Student: The site on this Pseudonocardiaceae type II toxin-antitoxin RelE/ParE family toxin is largely helical, with leucine, valine and tryptophan scattered among charged side chains. How can an antibody Fv cover the oily patches while satisfying the polar groups between them? Here are the sequences.

Target: MLAREWDYYTAPGGGSPVAKELQKVKLSEWEVGRLDALLDLVADGMARPNIDFKYLRDGVSEVLIDGRDRTFRLFYADLGGGPLLLALHFISKKRQVDKRALDLAVKRLREWTKRHS

Starting Fv: VH: EVQLQESGPSLVKPSQTLSLTCSVTGDSVRNNRRSWIRKFPGNKLEYMGYINPFGYILYHPSLKSRISITRDTSKNQYYLQLNSVTTEDTATYYCASGLGDVWGAGTTVTVSS VL: DIVLTQSPATLSVTPGDSVSLSCRASQSVDIFLHWYQQKSHESPRLLIKYASSSMSGIPSRFSGSGSGTDFTLSINSVETEDFGMYFCQQSFDSPWTFGGGTKLEIK

Modelled complex:
Amino acid sequence: MLAREWDYYTAPGGGSPVAKELQKVKLSEWEVGRLDALLDLVADGMARPNIDFKYLRDGVSEVLIDGRDRTFRLFYADLGGGPLLLALHFISKKRQVDKRALDLAVKRLREWTKRHS
Amino acid sequence: EVQLQESGPSLVKPSQTLSLTCSVTGDSVRNNRRSWIRKFPGNKLEYMGYINPFGYILYHPSLKSRISITRDTSKNQYYLQLNSVTTEDTATYYCASGLGDVWGAGTTVTVSS
Amino acid sequence: DIVLTQSPATLSVTPGDSVSLSCRASQSVDIFLHWYQQKSHESPRLLIKYASSSMSGIPSRFSGSGSGTDFTLSINSVETEDFGMYFCQQSFDSPWTFGGGTKLEIK
């Protein structure tokens, strides 16, 4: 397989919600390094199921980033038929919001797909 | 077809600032991790730092007080500034993208009186 | 900082020999260990990602193995174009670090 490339969900008005979510979290240098390493692993097709990522539903998967004191999730879609991996939503792990976060990622994927079909 | 090309001075005096430019062709500078790596005399490599697509910057801790990595999307370039250089900063400087999938040709910088 | 120790420092061989280059990490780097080749007056070239994944266009005589702390780059039937420096690099923990290198030279 050729290497995949990351792109990031943009809202219909052109904003970059994923970038804002990442900035708000204020990742440590260690967490940034781990995020980048895992993003590279997924893009290179070397990510291991149930270790580096999990498929969830409706075309959405997650990368789980273990940040020593906290855990983060990047929701994404592998848009088959091309090189594109689409980052959809980034959150810190919280007990009660995981289903809402997944619903938002699915909504973003559907909105994006309609605009790029 | 992505290409990287370093430019800047080959000689810098101690205590000055080393400034290097990496020109990117075949891709937008925003689309991938853009790194600076240097090779010292004696074949030791050091990963100096990078800027990722989101704008996060990571520096080697030993350089953190005097290094700056920035990018300019309108010129499709990214930059290294290294303040207060000493002779120990004499090295070949490379720009690189991704996990080192693409490298520039390198530019040798000598720090000397 | 994760220290990567490469051995041997120099490996002298005749073309056609098969060789193994070692990289040992001071703590686990999982599979986040990569191998580079650098010939004289050239930029580094990425050979292997993630311990064992060969880059496109790399001759099949190059292979990587290992995980955790112990890694090996193998070259089956060394060719004259293979002489130069070989470096390992980890991307598991910040700062990302390189090994000291192994020089592969003609006997």
């Amino acid at each position: 397989m050729l290497a995949r490339e990351w792109d990031y969900y943009t809202a219909p008005g052109g904003g970059s919600p994923v970038a804002k979510e990442l900035q708000k979290v204020k990742l440590s240098e260690w967490e940034v390094g781990r995020l980048d390493a895992l993003l590279d692993l997924v893009a290179d097709g070397m990510a291991r199921p149930n270790i580096d990522f999990k498929y969830l539903r409706d075309g959405v998967s997650e990368v789980l980033i273990d940040g020593r004191d906290r855990t983060f999730r990047l929701f994404y879609a592998d848009l088959g038929g091309g090189p594109l991996l689409l980052a959809l939503h980034f959150i810190s792990k919280k007990r009660q919001v995981d289903k809402r976060a997944l619903d938002l990622a699915v909504k973003r994927l559907r909105e994006w797909t309609k605009r790029h079909s | 077809e992505v290409q990287l090309q370093e430019s800047g001075p080959s000689l810098v005096k101690p205590s000055q600032t080393l400034s290097l430019t990496c020109s990117v062709t075949g891709d937008s500078v925003r689309n991938n991790r853009r790194s600076w790596i240097r090779k010292f005399p004696g074949n030791k490599l050091e990963y100096m730092g990078y800027i990722n697509p989101f704008g996060y910057i990571l520096y080697h801790p030993s350089l953190k007080s005097r290094i700056s990595i920035t990018r300019d999307t309108s010129k499709n370039q990214y930059y290294l500034q290294l303040n207060s250089v000493t002779t120990e900063d004499t090295a070949t400087y490379y720009c690189a993208s991704g996990l080192g999938d693409v490298w520039g040709a390198g530019t040798t910088v000598t720090v000397s009186s | 900082d994760i220290v990567l120790t490469q051995s041997p420092a120099t490996l002298s061989v005749t073309p056609g020999d098969s060789v193994s280059l070692s990289c040992r990490a001071s703590q686990s780097v999982d599979i986040f260990l990569h191998w580079y080749q650098q010939k004289s007056h050239e930029s580094p070239r990425l050979l292997i990602k993630y311990a064992s994944s060969s880059m496109s266009g790399i001759p099949s005589r190059f292979s990587g193995s290992g995980s955790g702390t112990d890694f090996t780059l193998s070259i089956n039937s060394v060719e004259t174009e293979d002489f130069g420096m070989y470096f390992c690099q980890q991307s598991f923990d910040s700062p990302w670090t390189f090994g000291g290198g192994t020089k592969l030279e003609i006997k």

Tutor: Every structure and effect here comes from computation, with no experimental confirmation. Numbering runs sequentially along each chain. Binder residues carry VH or VL, and unprefixed residues are the toxin's. Each candidate is built on the incumbent, the best design so far, and compared with it.

Student: Which way does predicted affinity move with VH Tyr50His + Pro53Ala?

Tutor: It stays about level. In CDR-H2, VH His50 hydrogen-bonds to Asp36 and rests against it, as the tyrosine does, so a smaller polar ring seems adequate. VH position 53 only grazes Tyr8 either way. The starting design remains the incumbent.

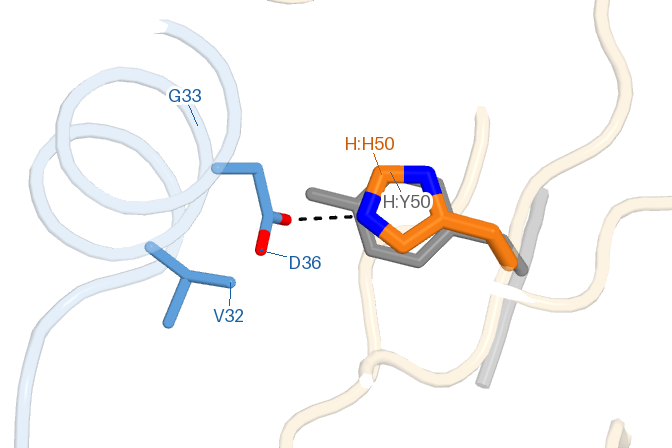
VH Tyr50His near Val32, Gly33 and Asp36, with the old side chain gray, the new one orange and target residues blue. In every panel, a dashed line is a polar contact in that particular model; some don't hold up in repeat predictions, and the text doesn't count them.

Student: If VL Tyr50Gly + Phe92Leu were built, would it beat the incumbent?

Tutor: Probably not; it is predicted to fall far short. VL Tyr50, in CDR-L2, lies against Leu41, Asp44 and Met46, and hydrogen-bonds to Asp44 and the backbone of Asp40 and Leu41. Glycine gives up nearly all of that, a plausible cause. In CDR-L3, VL Leu92 still touches Arg34 but loses the backbone hydrogen bond.

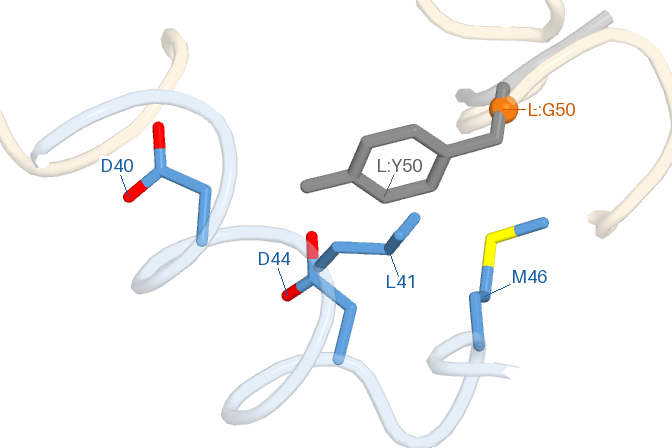
VL Tyr50Gly beside Asp40, Leu41, Asp44 and Met46.

Student: Is VH Leu58His + VL Phe92Glu a stronger or weaker binder?

Tutor: Weaker, by prediction. VH position 58, in CDR-H2, trades hydrophobic contact with Val32 for contact with Glu29. VL Glu92 forms a salt bridge to Arg34 but loses the packing and backbone hydrogen bond there. An exposed charge pair may be poor compensation, since water competes for both partners.

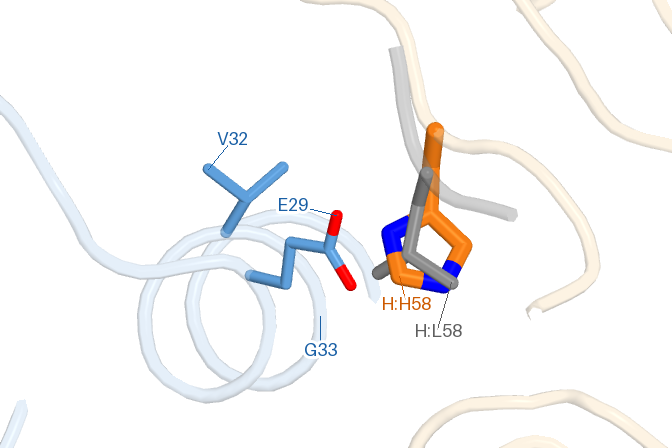
VH Leu58His with Glu29, Val32 and Gly33.

Student: Does binding survive VL Asp30Glu + Asp93Glu intact?

Tutor: Yes, modelled binding is about unchanged. The longer acids lose their salt bridges, from VL position 30 in CDR-L1 to Arg48 and from VL position 93 in CDR-L3 to Arg68. VL Glu93 keeps its hold on Trp30, and new contacts, including VH Arg30 with Asp7, may compensate. The incumbent stays.

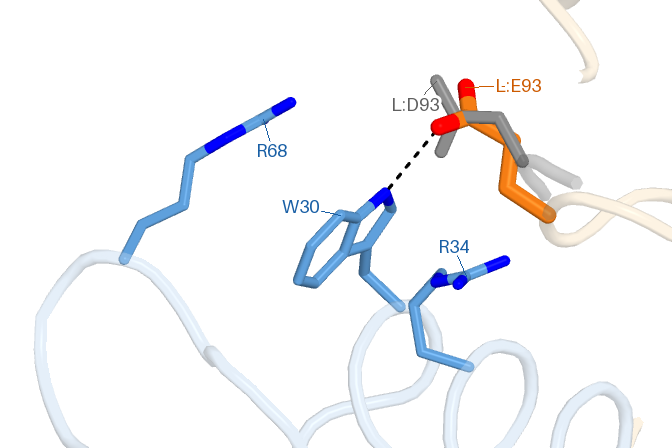
VL Asp93Glu with Trp30, Arg34 and Arg68.

Student: Where does affinity go with VL Asp93Thr + Ser94Thr?

Tutor: Upward in the prediction, making this the new incumbent. VL Thr93 gives up the Arg68 salt bridge but still hydrogen-bonds to Trp30 and packs against it. VL Thr94 gains a hydrogen bond to the Glu29 backbone, which the serine only brushes. Threonine's hydroxyl and methyl may suit this mixed surface, though neither mutation can be credited alone.

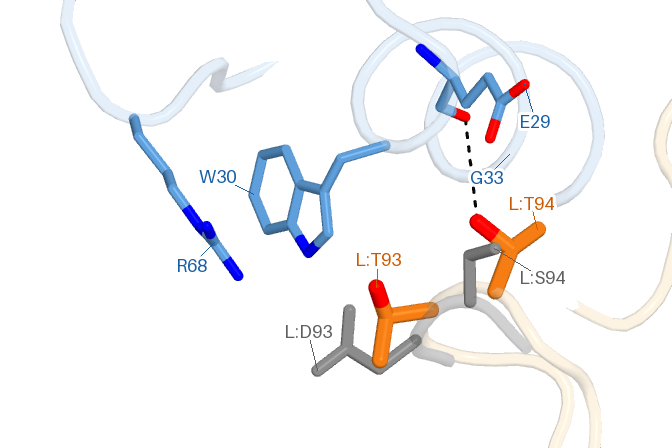
VL Asp93Thr + Ser94Thr with Glu29, Trp30, Gly33 and Arg68.

Student: Would VH Asn32Lys + VL Phe32Trp outdo that design?

Tutor: Probably not; they are predicted to be even, so neither mutation is kept. In CDR-H1, VH Lys32 reaches Glu5, where asparagine has no steady partner. In CDR-L1, VL Trp32 keeps the phenylalanine's contacts with Ala37 and Leu41, adds Leu38 and hydrogen-bonds to the Ala37 backbone. The added contacts don't explain the tie.

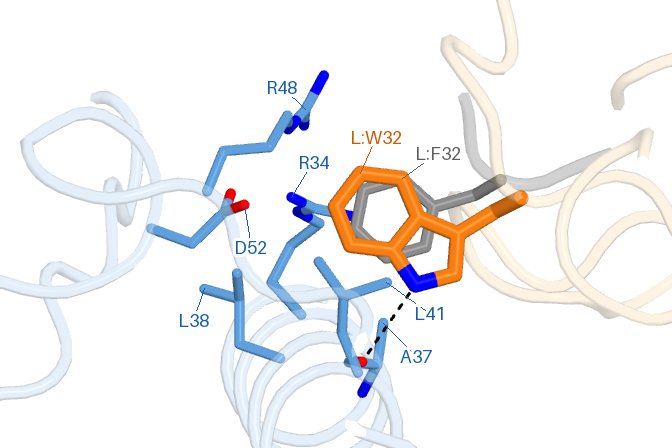
VL Phe32Trp with Ala37, Leu38, Leu41 and nearby target residues.

Student: Is VH Pro53Ile + Leu58Val stronger or weaker?

Tutor: Neither; it is computed to be on par, and the incumbent holds. VH Ile53 reaches Trp6, which the proline does not. The shorter VH Val58 retains Val32 but lets go of Glu29, which the leucine touches in this incumbent.

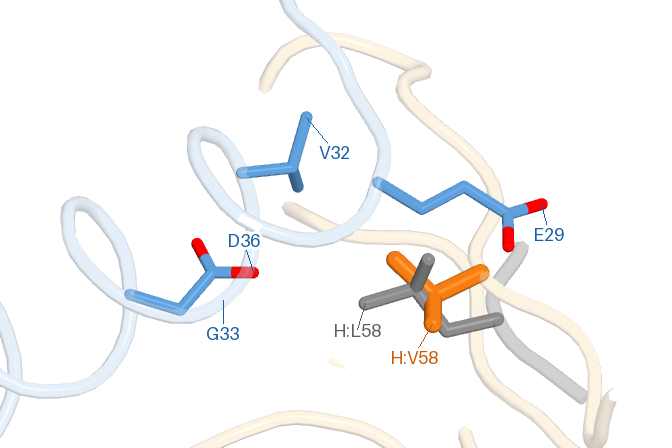
VH Leu58Val near Glu29, Val32, Gly33 and Asp36.

Student: Does binding hold up under VH Tyr50Asn + VL Ser53Asp?

Tutor: Yes, it is predicted to be about the same, so the incumbent continues. VH Asn50 loses the ring's packing on Asp36 but keeps the hydrogen bond, suggesting that a donor matters more than a ring here. In CDR-L2, VL Asp53 touches Met46 just as serine does.

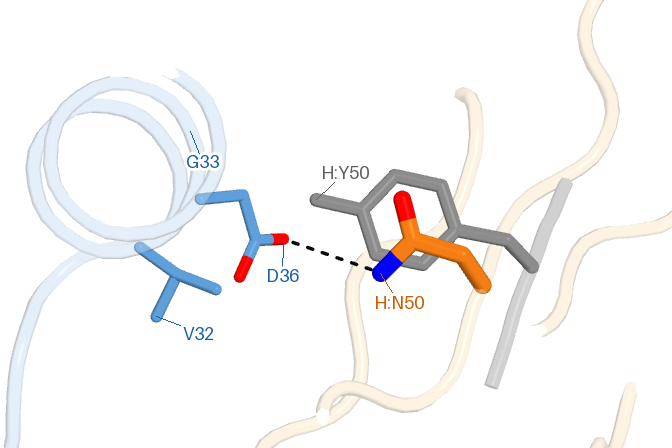
VH Tyr50Asn with Val32, Gly33 and Asp36.

Student: In which direction does VL Tyr50Val + Thr94Val move affinity?

Tutor: Downward, the prediction says. VL Val50 still meets Leu41 and Met46 but loses both packing and hydrogen bonding with Asp44. VL Val94 is shaped like threonine but lacks the hydroxyl, and the bond to the Glu29 backbone goes. Either loss could contribute.

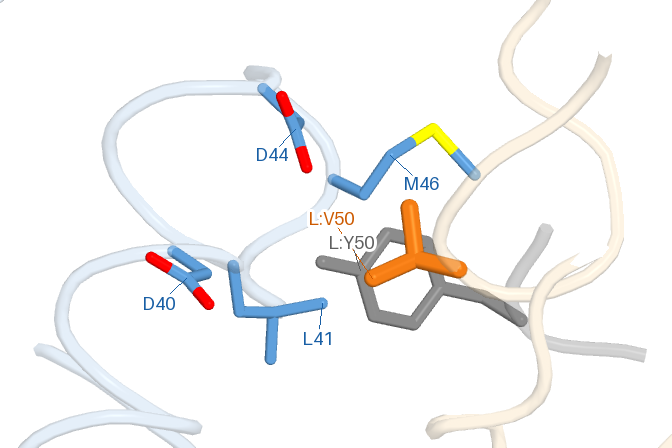
VL Tyr50Val beside Asp40, Leu41, Asp44 and Met46.

Student: Would VH Asn52Arg + VL Tyr50Asn + VL Thr93Phe bind better than the incumbent?

Tutor: Probably not; it is predicted to be far worse. The mutations replace VH Asn52, a CDR-H2 hydrogen-bond partner of Asp36, along with the residues holding Asp44 and Trp30. No reliable bound arrangement emerges, so contacts cannot tell us which change is responsible.

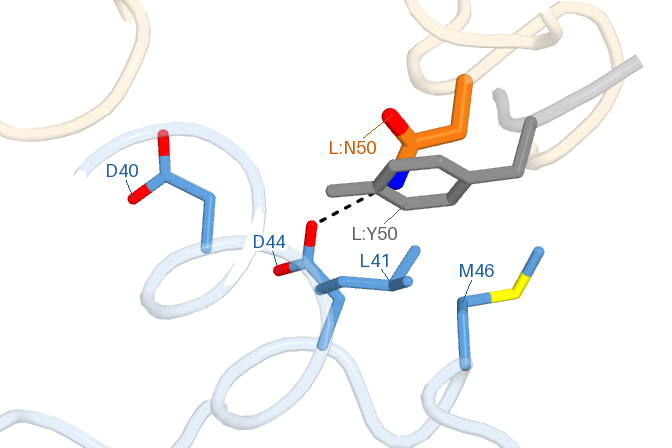
VL Tyr50Asn with Asp40, Leu41, Asp44 and Met46.

Student: Does VL Tyr50Asn + Phe92Ile + Thr93Val come out stronger or weaker?

Tutor: Much weaker in the model. VL Asn50 touches Leu41 but loses Asp44 and Met46, so polarity without tyrosine's reach seems insufficient. VL Ile92 keeps the backbone bond to Arg34 without the packing, and VL Val93 lies against Trp30 without the hydrogen bond.

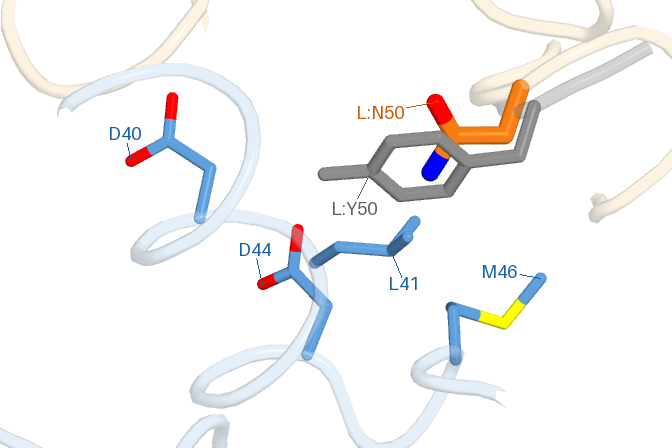
VL Tyr50Asn near Asp40, Leu41, Asp44 and Met46.

Student: Is binding preserved with VH Leu58Asp + VL Ile31Val + VL Thr93Ser?

Tutor: No, predicted binding weakens sharply. VH Asp58 loses Glu29 and Val32, and an acid is plausibly unwelcome beside a carboxylate and a hydrophobic side chain. In CDR-L1, the shorter VL Val31 no longer reaches Arg48. VL Ser93 touches Trp30 but drops the hydrogen bond.

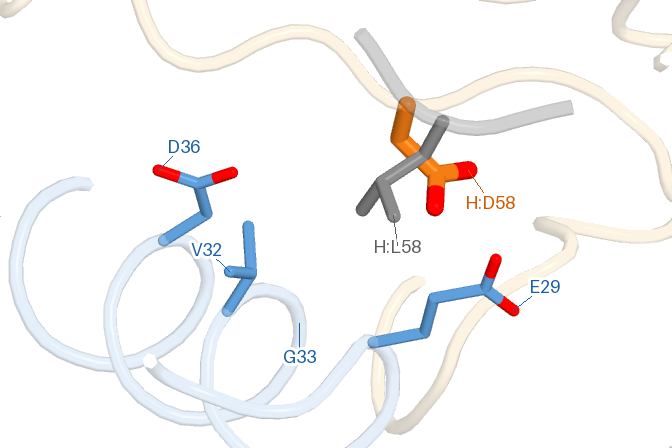
VH Leu58Asp with Glu29, Val32, Gly33 and Asp36.

Student: What happens to affinity with VH Tyr56Ile + Leu58Tyr?

Tutor: It is expected to stay put, as does the incumbent. In CDR-H2, VH Ile56 covers Val32 as the tyrosine does. VH Tyr58 finds no steady partner, so losing the leucine's contacts need not be costly in itself, though VH Phe54 newly touching Trp6 may offset it.

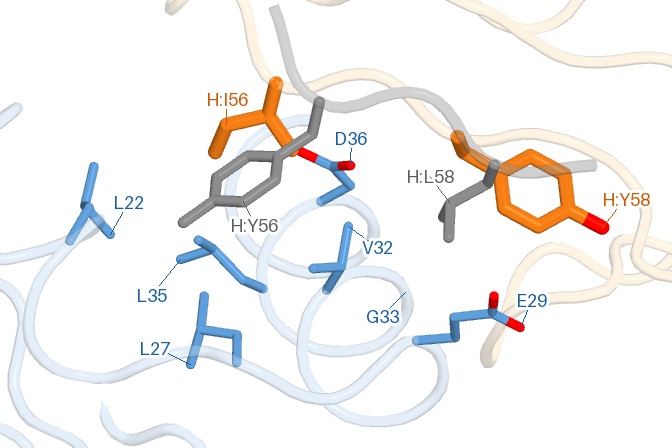
VH Tyr56Ile + Leu58Tyr near Leu22, Leu27, Glu29 and Val32.

Student: Assuming VH Ile57Leu + Leu58Val were made, would it beat the incumbent?

Tutor: Most likely yes, by prediction, and it becomes the incumbent. VH Leu57 just grazes Glu29, where isoleucine has no steady contact, and VH Val58 keeps Val32 while releasing Glu29. These contacts hardly explain the gain. The same valine only ties when paired with VH Pro53Ile, so its partner seems to matter, perhaps through loop shape.

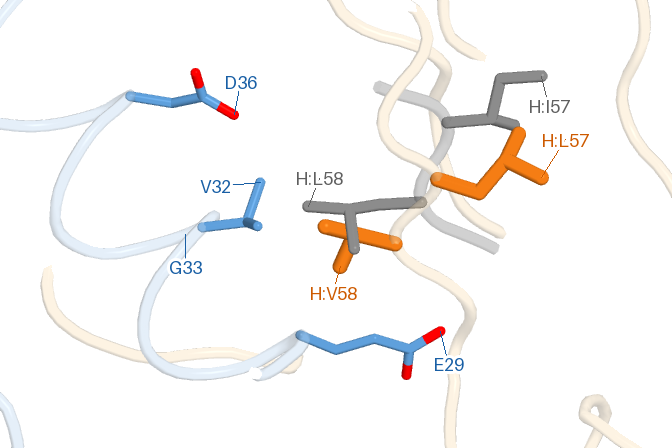
VH Ile57Leu + Leu58Val with Glu29, Val32, Gly33 and Asp36.

Student: Is VL Phe32Trp + Phe92Tyr + Thr94Ala the stronger or weaker binder?

Tutor: Stronger, as modelled, and all three mutations carry forward. VL Trp32 again adds Leu38 and a hydrogen bond to the Ala37 backbone, something an indole NH can offer and phenylalanine cannot. VL Tyr92 preserves the Arg34 contacts. VL Ala94 only skims the target, as does the threonine in the design it replaces. The tryptophan is a tempting explanation, but its earlier candidate ties, so credit stays with the combination.

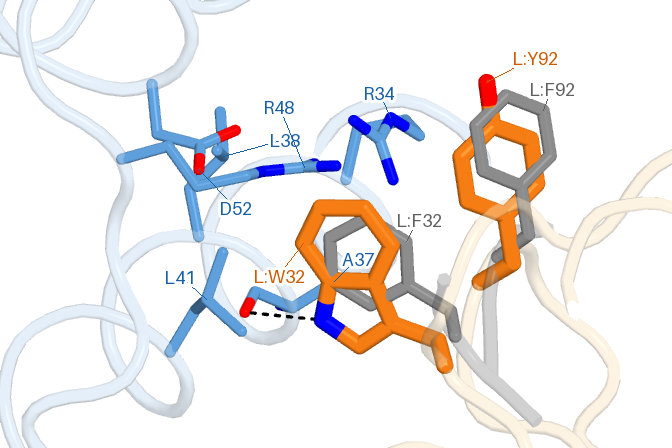
VL Phe32Trp + Phe92Tyr with Arg34, Ala37, Leu38 and Leu41.

Student: Does binding come through VH Tyr50Ile + Tyr56Ala + Leu99Gln intact?

Tutor: No, it is predicted to weaken. VH Ile50 cannot hydrogen-bond to Asp36. VH Ala56 retains Val32 but loses packing on Leu27 and the hydrogen bonds that tyrosine now makes to the backbone of Leu22, Lys26 and Leu27. VH position 99, in CDR-H3, hardly meets the target either way, so the tyrosines are the likelier losses.

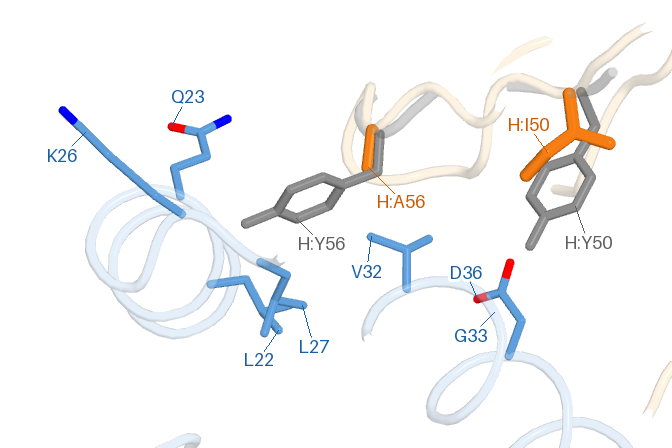
VH Tyr50Ile + Tyr56Ala with Leu22, Lys26, Leu27, Val32 and Asp36.

Student: Which design is best overall?

Tutor: The one carrying VH Ile57Leu + Leu58Val and VL Phe32Trp + Phe92Tyr + Asp93Thr + Ser94Ala. It is predicted to bind far better than the start, with a confidently modelled interface.

Final Fv: VH: EVQLQESGPSLVKPSQTLSLTCSVTGDSVRNNRRSWIRKFPGNKLEYMGYINPFGYLVYHPSLKSRISITRDTSKNQYYLQLNSVTTEDTATYYCASGLGDVWGAGTTVTVSS VL: DIVLTQSPATLSVTPGDSVSLSCRASQSVDIWLHWYQQKSHESPRLLIKYASSSMSGIPSRFSGSGSGTDFTLSINSVETEDFGMYFCQQSYTAPWTFGGGTKLEIK

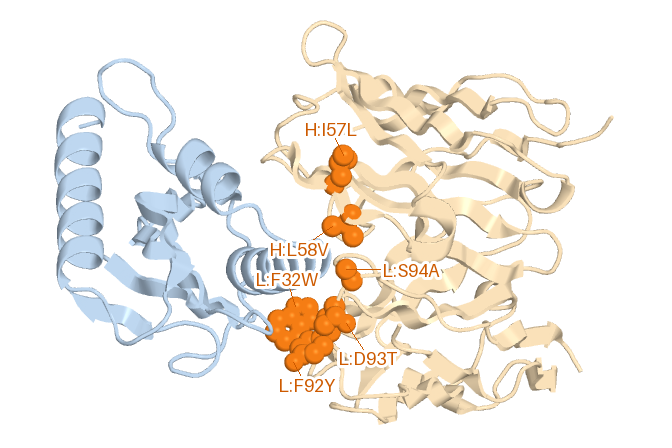
The final complex, with the target pale blue, the binder pale orange and side chains that differ from the start as orange spheres.

Student: So what does this target want from a binder?

Tutor: The predictions favor side chains that pack and hydrogen-bond at once, though every candidate combines mutations, so single positions are judged by inference. The clearest case is VL Tyr50, spanning Leu41, Asp44 and Met46: every candidate replacing it fares worse. They also favor tryptophan at VL 32 against Ala37, Leu38 and Leu41, an aromatic at VL 92 against Arg34, and threonine at VL 93 beside Trp30.

On the heavy chain, they favor a hydrogen-bond donor at VH 50 facing Asp36, whether tyrosine, histidine or asparagine, with VH Asn52 alongside. Around Val32 they favor a sizeable side chain at VH 56 and the pairing of VH Leu57 with VH Val58. VH Arg33, VH Lys64 and VL Lys49 form salt bridges to Asp40, Glu29 and Asp44, but their worth is untested.

Avoid shrinking VL Tyr50, removing the donor at VH 50, or putting aspartate or histidine at VH 58. And don't chase charge pairs for their own sake: no candidate that adds a salt bridge improves predicted binding, while one that gives up Arg68 does.